Edits to an antibody Fv against a bS18 alanine N-acetyltransferase

The target is a [ribosomal protein bS18]-alanine N-acetyltransferase from Endomicrobiia, or possibly one domain of it. The binding site spans helix, strand and loop residues, and mixes aromatic and aliphatic side chains with acidic and basic ones.

Target sequence: MKLADFSRKYLNDIIEIEKLSFERPWTQDMFIASASNKKVNFKVALENGAVAGYCLYWIIAGETEILNIAVCPLRRRRSYAKAMLADVITKSQKENSKAVFLDVRSDNEAAKKLYFSAGFEQIGVRKKYYKNKDALLLRKNLQ

Starting Fv: VH: QVQLVQSGAEVKKPGASVKVSCKASGYRSSNYIIHWVRQAPGQGLEWMGYIFLIGGFAKYNEKFRGKATMTSDTSASTAYMELSSLRSDDTAVYYCARGVRNLESFDYWGQGTTVTVSS VL: DIVMTQSPSTLSASVGDRVTITCKASQDIGDYLAWYQQKPGKAPKLLISDADTLESGVPSRFSGSGSGTEFTLTISSLQPDDFATYFCQQTRDFIYTFGQGTKLEIK

This is the structural model for those sequences.
């Protein structure tokens, strides 16, 4: 398993994972535009050259936000999500970020368990952030 | 709670331009899509387009291509819309509205910015 | 573009009436439809998302139904606060269009 920077060769696989993971997926143009923003960290998890997942995040004004994160449903392993999350935390600490923020579906028990065990705590709820589901707003303090 | 606060009313002459701002505040939810919606006096709602704040990518309703330019400042959680070559029929209230993560329905609206174009 | 057509354009009714507003899409939009209420001088307020999902804080007398190309907004027993203009909106395909609106007036 390897973390790589985004390359357009991964784009079609990323779009397919996005469509399988979210009811209202990001469009191709949204991924391309995000990749062109120098402030965005766009990482791809690879297994034997195949895309297993991706994570987009940025660090603005001393705070980190995970913008999008997904693991391929057909290759679902906790190790991919853990590895991407560890990269976010490590980069955030290196850049003196105060906290990491993310949103997670209120009914995604596996992801919530992972984030809570990594020291995230719930600080809010976003109503209908995902189609027909609430999102929990989670924060991990880094100070 | 989420708020969208727009810049104040503008009175312009034909041929001028105007730039309307929309600042998002509240949770850390500034990485959303911001839509722009026009309402001419006594008329219905008309979607103008959106800006994707993360990448600064704008999608336009074709009717407004060349008329509207949508931009953003992601560090300030602010969207902008500039209307160029104003005409009297550009007189309207212009709303910004937030879509949730995936461009669903517009759950939060700015207060509106009245642009009046008159000689 | 997907064209949204509302009917009627104007509806006169009395407090306590049951009213129904119809919205038709020019093509299949699944359940990607929203309903908004707008009062004079105010921004629109979201009432219903996904054709039938009532937004938090919206009174239960409001309901939505439909899928595909035909949708309805129903107010089961009109209240004085419900006299307003109502808009449907398709939310499919990232090109958003509104119906022309239905003005609900006191009889």
């Amino acid at each position: 398993m390897k973390l790589a920077d985004f390359s357009r060769k991964y784009l079609n696989d990323i779009i397919e994972i996005e469509k399988l993971s979210f009811e209202r997926p990001w469009t191709q143009d949204m991924f391309i535009a995000s990749a062109s923003n120098k402030k965005v960290n766009f990482k791809v998890a690879l297994e034997n050259g195949a895309v297993a997942g991706y994570c987009l995040y940025w660090i603005i004004a001393g705070e980190t936000e995970i913008l999008n994160i997904a693991v391929c449903p057909l290759r679902r392993r906790r190790s991919y999500a853990k590895a991407m999350l560890a990269d976010v935390i490590t980069k955030s600490q290196k850049e003196n970020s105060k906290a990491v923020f993310l949103d997670v579906r209120s009914d995604n028990e596996a992801a919530k368990k992972l984030y809570f065990s990594a020291g995230f705590e719930q600080i809010g709820v976003r109503k209908k952030y995902y189609k027909n589901k609430d999102a929990l707003l989670l924060r991990k303090n880094l100070q | 709670q989420v708020q969208l606060v727009q810049s104040g009313a503008e009175v312009k002459k034909p041929g001028a331009s105007v730039k309307v701002s929309c600042k998002a505040s509240g949770y850390r939810s500034s990485n959303y899509i911001i839509h722009w919606v026009r309402q001419a006096p006594g008329q219905g709602l008309e979607w103008m387009g959106y800006i994707f704040l993360i990448g600064g990518f704008a999608k336009y309703n074709e009717k407004f291509r060349g008329k509207a330019t949508m931009t953003s400042d992601t560090s300030a959680s602010t969207a902008y819309m500039e209307l160029s070559s104003l005409r009297s029929d550009d007189t309207a209230v212009y709303y910004c509205a937030r879509g949730v993560r995936n461009l669903e329905s517009f759950d939060y609206w700015g207060q509106g910015t009245t642009v009046t174009v008159s000689s | 573009d997907i064209v949204m057509t509302q009917s009627p354009s104007t509806l006169s009714a009395s407090v306590g009436d049951r009213v129904t507003i119809t919205c038709k899409a020019s093509q299949d939009i699944g359940d990607y439809l929203a309903w908004y209420q707008q009062k004079p001088g105010k921004a629109p307020k979201l009432l219903i998302s996904d054709a039938d999902t009532l937004e938090s804080g919206v009174p239960s007398r409001f309901s939505g139904s439909g899928s595909g190309t035909e949708f309805t907004l129903t107010i089961s027993s009109l209240q004085p606060d419900d006299f307003a203009t109502y808009f449907c909106q398709q939310t499919r395909d990232f090109i958003y269009t509104f119906g022309q609106g239905t003005k609900l007036e006191i009889k």

Binder residues are marked HC (heavy chain) or LC (light chain), and unmarked residues belong to the target. Numbering is sequential along each chain. All structures and binding changes are computed rather than measured.

HC Phe52Val/LC Thr53Gln sharply reduces predicted binding relative to the starting design. Beforehand, HC Phe52 in CDR-H2 rests against Trp26 and Met30, and LC Thr53 in CDR-L2 against Lys128. The mutant cannot be placed reliably on the target, so its contacts are unknown. Loss of the aromatic ring is a plausible cause, but the two edits cannot be separated.

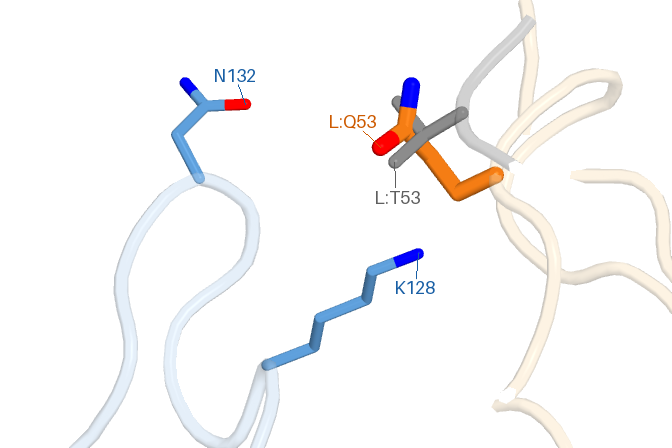
LC Thr53Gln near Lys128 and Asn132, with the old side chain gray, the new one orange and target residues blue. These views use one predicted model apiece and draw its polar contacts as dashes; some don't hold up in repeat predictions, and the text doesn't count them.

With HC Asn102Asp/LC Thr91Tyr, the Fv is predicted to be a tighter partner, and this mutant becomes the running best. In CDR-H3, HC Asn102 hydrogen bonds with Arg24, whereas the aspartate only grazes Trp26. LC position 91 in CDR-L3 keeps its backbone hydrogen bond to Arg24. Elsewhere, HC Tyr27 leaves Leu137, and HC Arg98 no longer lies near Arg126. Relief of that charge repulsion may help, though neither edit can be credited alone.

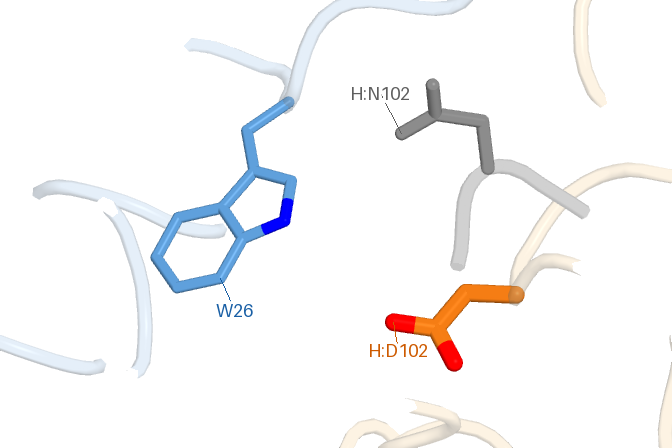
HC Asn102Asp beside Trp26, with the old binder laid onto the new pose.

HC Ile54Leu makes modelled binding much weaker. The CDR-H2 isoleucine nestles among Trp26, Ser34, Trp58 and Leu67. Leucine keeps the last two and the backbone hydrogen bond to Asn37, but loses Trp26 and Ser34, while HC Arg98 returns toward Arg126. Since the side chains are isomers, this hydrophobic patch appears sensitive to where the chain branches.

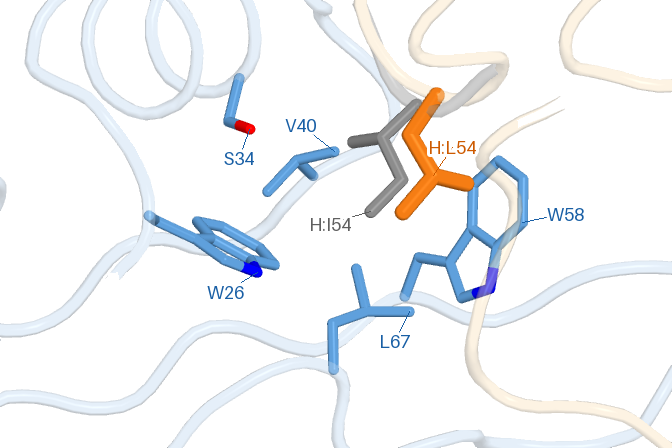
HC Ile54Leu among Trp26, Ser34, Val40, Trp58 and Leu67.

Compared with the running best, HC Val100Thr shows a loss of predicted affinity. Both side chains lie against Tyr129 from CDR-H3, but threonine replaces a methyl group with a hydroxyl, which is probably costlier to bury. Neighbouring residues gain contacts with Tyr129 and Glu23, while HC Arg98 again approaches Arg126.

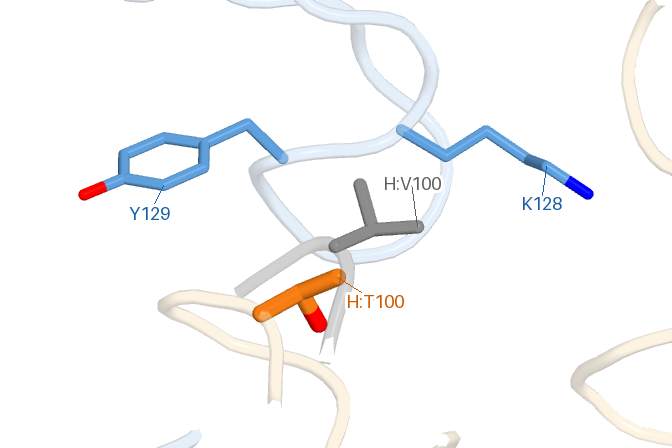
HC Val100Thr with Lys128 and Tyr129.

The HC Tyr50Asn mutant is expected to bind less readily than the running best. The CDR-H2 tyrosine leans on Met30, a favourable pairing of ring and thioether, whereas the shorter asparagine finds no lasting contact. CDR-H1 also rearranges: HC Tyr32 loses Glu65 and Leu67, while HC Ser29 and HC Ser30 gain hydrogen bonds to Glu65. The cost may therefore extend beyond the missing ring.

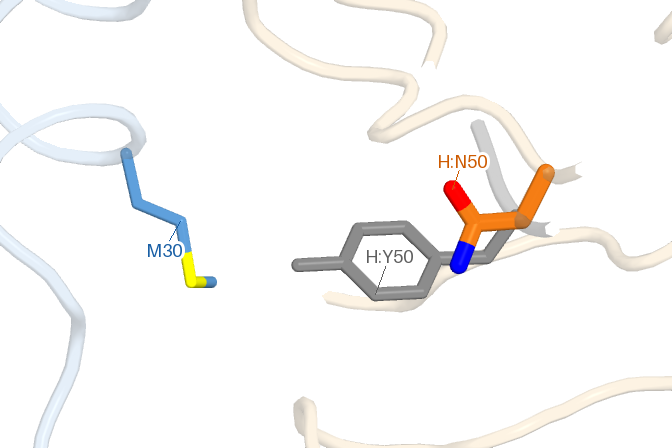
HC Tyr50Asn with Met30.

HC Ser30Gly boosts predicted binding and is carried forward. The CDR-H1 serine hydrogen bonds to Asp103 and Tyr129. Glycine bonds to Tyr129 through its backbone, and adjacent HC Ser29 gains a backbone hydrogen bond to Arg126. Removing the side chain may give the loop the room or flexibility to engage the target with its main chain.

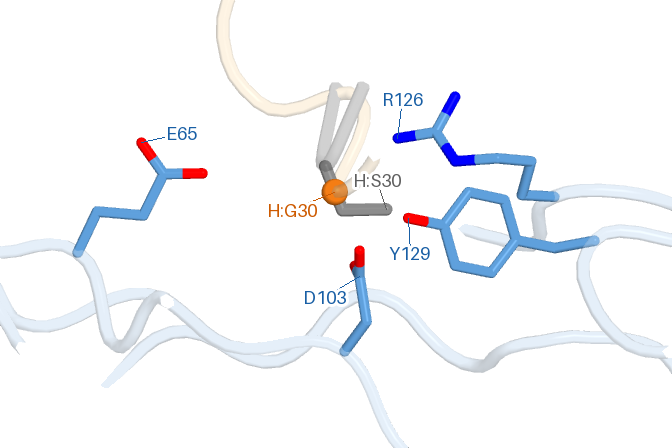
HC Ser30Gly with Glu65, Asp103, Arg126 and Tyr129.

Introducing LC Tyr32Glu yields a much looser partner in the model. The CDR-L1 tyrosine only brushes Glu23 and Arg24, and glutamate forms a salt bridge with Arg24. However, HC Gly30 loses its hydrogen bond to Tyr129. The new charge pair apparently fails to offset that loss or the cost of placing a carboxylate near Glu23.

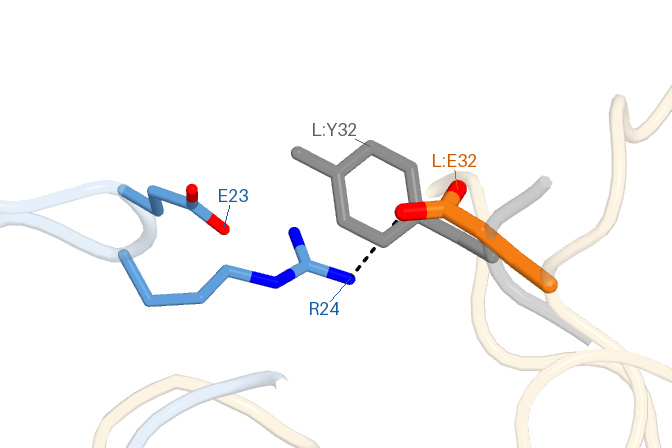
LC Tyr32Glu with Glu23 and Arg24.

LC Thr53Glu makes computed binding weaker. In the running best, the threonine has only marginal contact with Lys128. Glutamate skims Lys128 and Asn132 without forming a salt bridge. These small differences do not explain the decline.

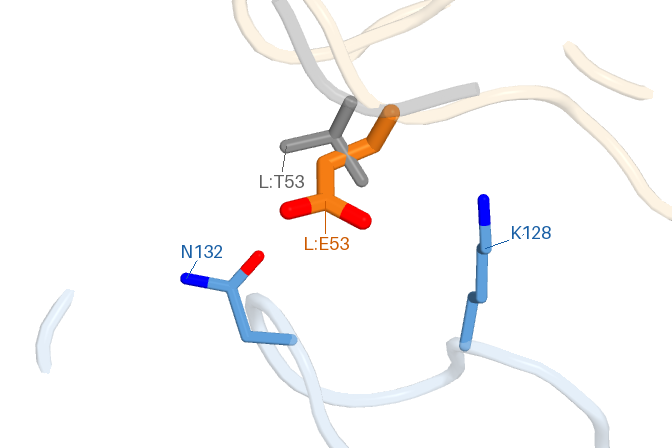
LC Thr53Glu with Lys128 and Asn132.

Relative to the running best, HC Tyr32Thr shows a large loss of predicted affinity. This CDR-H1 tyrosine hydrogen bonds to Glu65 and lies across Glu65 and Leu67. Threonine, probably too short to reach, holds no stable contact. The same loop also loses its backbone hydrogen bonds to Arg126 and Tyr129, suggesting that the tyrosine helps to seat it.

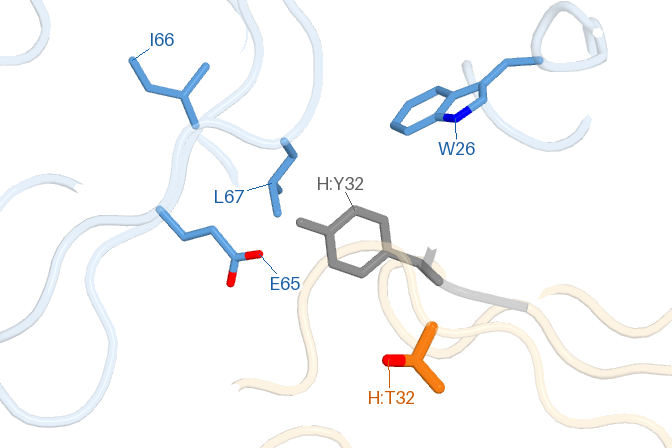
HC Tyr32Thr with Trp26, Glu65, Ile66 and Leu67.

The HC Tyr32Met mutant is predicted to bind far less readily than the running best. Methionine is longer and more hydrophobic than threonine, yet it also fails to hold Glu65 or Leu67, and the HC Ser29 bond to Arg126 disappears. Together, the two replacements suggest a need for tyrosine's combination of rigid ring and hydroxyl.

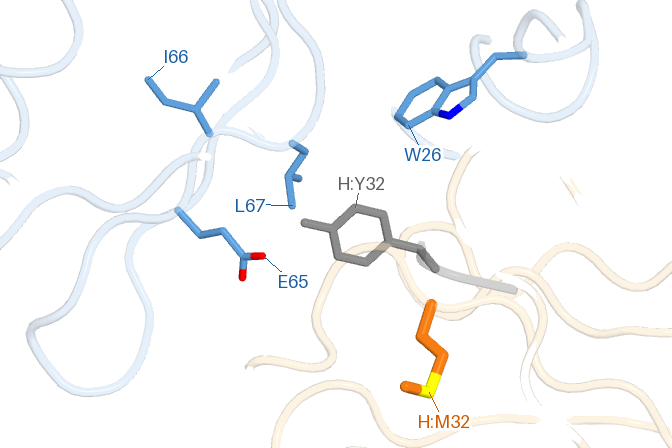
HC Tyr32Met with Trp26, Glu65, Ile66 and Leu67.

HC Leu103Met improves modelled binding and joins the running best. The CDR-H3 leucine contacts Lys131, while methionine reaches both Lys128 and Lys131. LC Tyr32 also settles against Lys131. A flexible, unbranched side chain plausibly fits better along the hydrocarbon stems of these lysines.

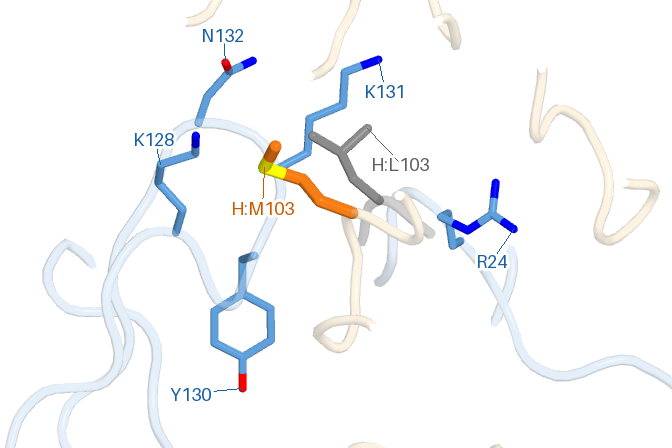
HC Leu103Met with Arg24, Lys128, Tyr130, Lys131 and Asn132.

With HC Gly30Lys/LC Tyr32Trp, the Fv is expected to be a far looser partner. Lysine gives up the glycine's backbone hydrogen bond to Tyr129 and makes only glancing contacts, even with acidic Glu65 and Asp103. Tryptophan lies against Arg24 and Lys131 but lacks the hydrogen bond that LC Tyr32 now makes to Glu23. HC Met103 also loses Lys131. Either edit, or both, could be responsible.

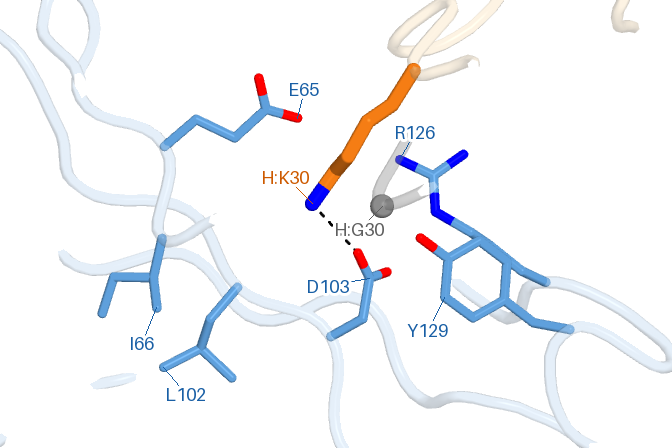
HC Gly30Lys near Glu65, Ile66, Asp103 and Tyr129, with the old binder laid onto the new pose.

LC Glu55Arg makes predicted binding much weaker. The CDR-L2 glutamate forms a salt bridge with Lys128, whereas arginine hydrogen bonds to that residue's backbone. HC Asp102 loses the contacts it has acquired with Tyr129 and Tyr130, and HC Met103 loses Lys128. Reversing the charge beside this basic loop likely removes an attraction and unsettles CDR-H3.

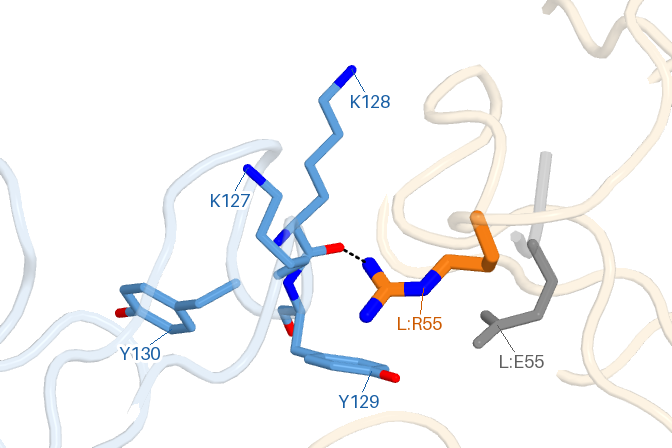
LC Glu55Arg with Lys127, Lys128, Tyr129 and Tyr130.

LC Tyr32Glu, now made in a running best that contains HC Met103, again shows a large loss of computed affinity. Glutamate trades the tyrosine's hydrogen bond to Glu23 and contact with Lys131 for a salt bridge with Arg24. HC Asp102 loses its backbone bond to Tyr129, and HC Met103 parts from Lys131. Even a further salt bridge, between HC Arg101 and Glu18, does not appear to compensate.

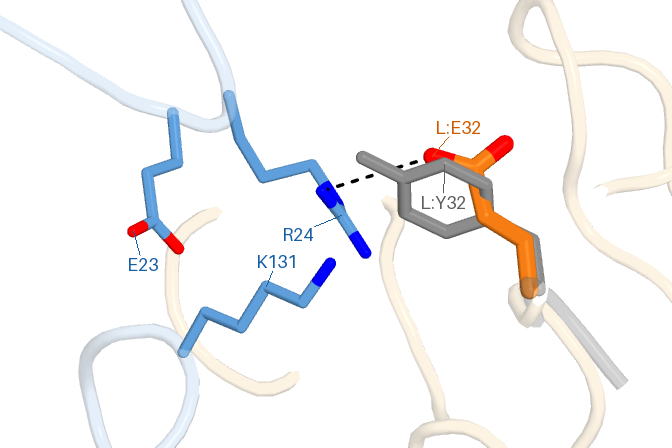
LC Tyr32Glu with Glu23, Arg24 and Lys131.

The HC Asn31Ile/HC Leu53Ile mutant is modelled to bind far less readily than the running best. Neither position, in CDR-H1 and CDR-H2 respectively, holds a steady target contact before or after, so direct contacts offer no explanation. The effect may pass through loop shape, since HC Ile54 loses Ser34, HC Met103 and LC Tyr32 lose Lys131, and HC Arg98 nears Arg126.

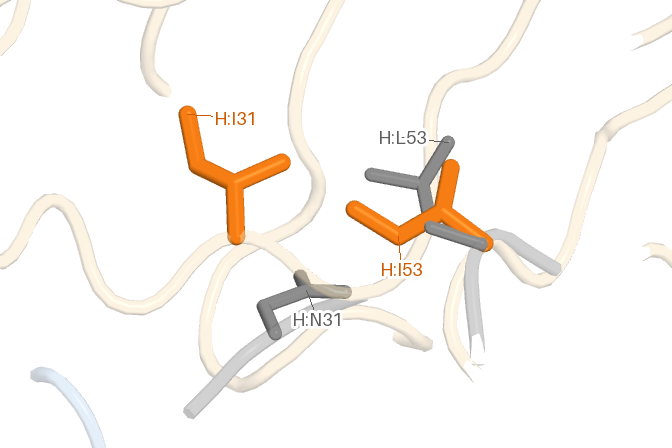
HC Asn31Ile/HC Leu53Ile, with no target residue close enough to be drawn.

The best design overall carries HC Ser30Gly/HC Asn102Asp/HC Leu103Met/LC Thr91Tyr. Its predicted binding is far better than that of the starting Fv, and its interface is modelled with confidence.

Final Fv: VH: QVQLVQSGAEVKKPGASVKVSCKASGYRSGNYIIHWVRQAPGQGLEWMGYIFLIGGFAKYNEKFRGKATMTSDTSASTAYMELSSLRSDDTAVYYCARGVRDMESFDYWGQGTTVTVSS VL: DIVMTQSPSTLSASVGDRVTITCKASQDIGDYLAWYQQKPGKAPKLLISDADTLESGVPSRFSGSGSGTEFTLTISSLQPDDFATYFCQQYRDFIYTFGQGTKLEIK

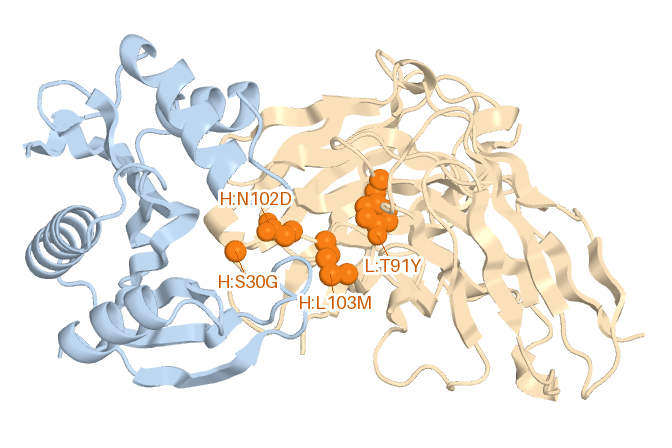
The final complex, with the target pale blue, the binder pale orange and side chains that differ from the start as orange spheres.

The predictions favour a binder that covers the target's hydrophobic surface with closely fitting side chains. These include aromatic HC Tyr50 and HC Phe52 on Met30, beta-branched HC Ile54 among Trp26, Trp58 and Leu67, and nonpolar HC Val100 on Tyr129. Tyrosine is preferred at HC position 32, facing Glu65 and Leu67, and at LC position 32, facing Glu23 and Lys131. The loop from Lys128 to Lys131 is best met by glycine at HC position 30, flexible methionine at HC position 103 and an acid at LC position 55. HC Asp102 and LC Tyr91 are supported only as a pair, and the salt bridges from HC Arg28 to Glu63 and LC Asp31 to Lys131 remain untested.

The predictions disfavour replacing the interface tyrosines with nonaromatic residues, even to gain a salt bridge, as well as altering the branching at HC position 54, adding polarity at HC position 100, or placing an acid at LC position 53 or a base at LC position 55. They also suggest caution with edits that bring HC Arg98 toward Arg126, and with loop residues that seem free to vary because they make no steady contact with the target.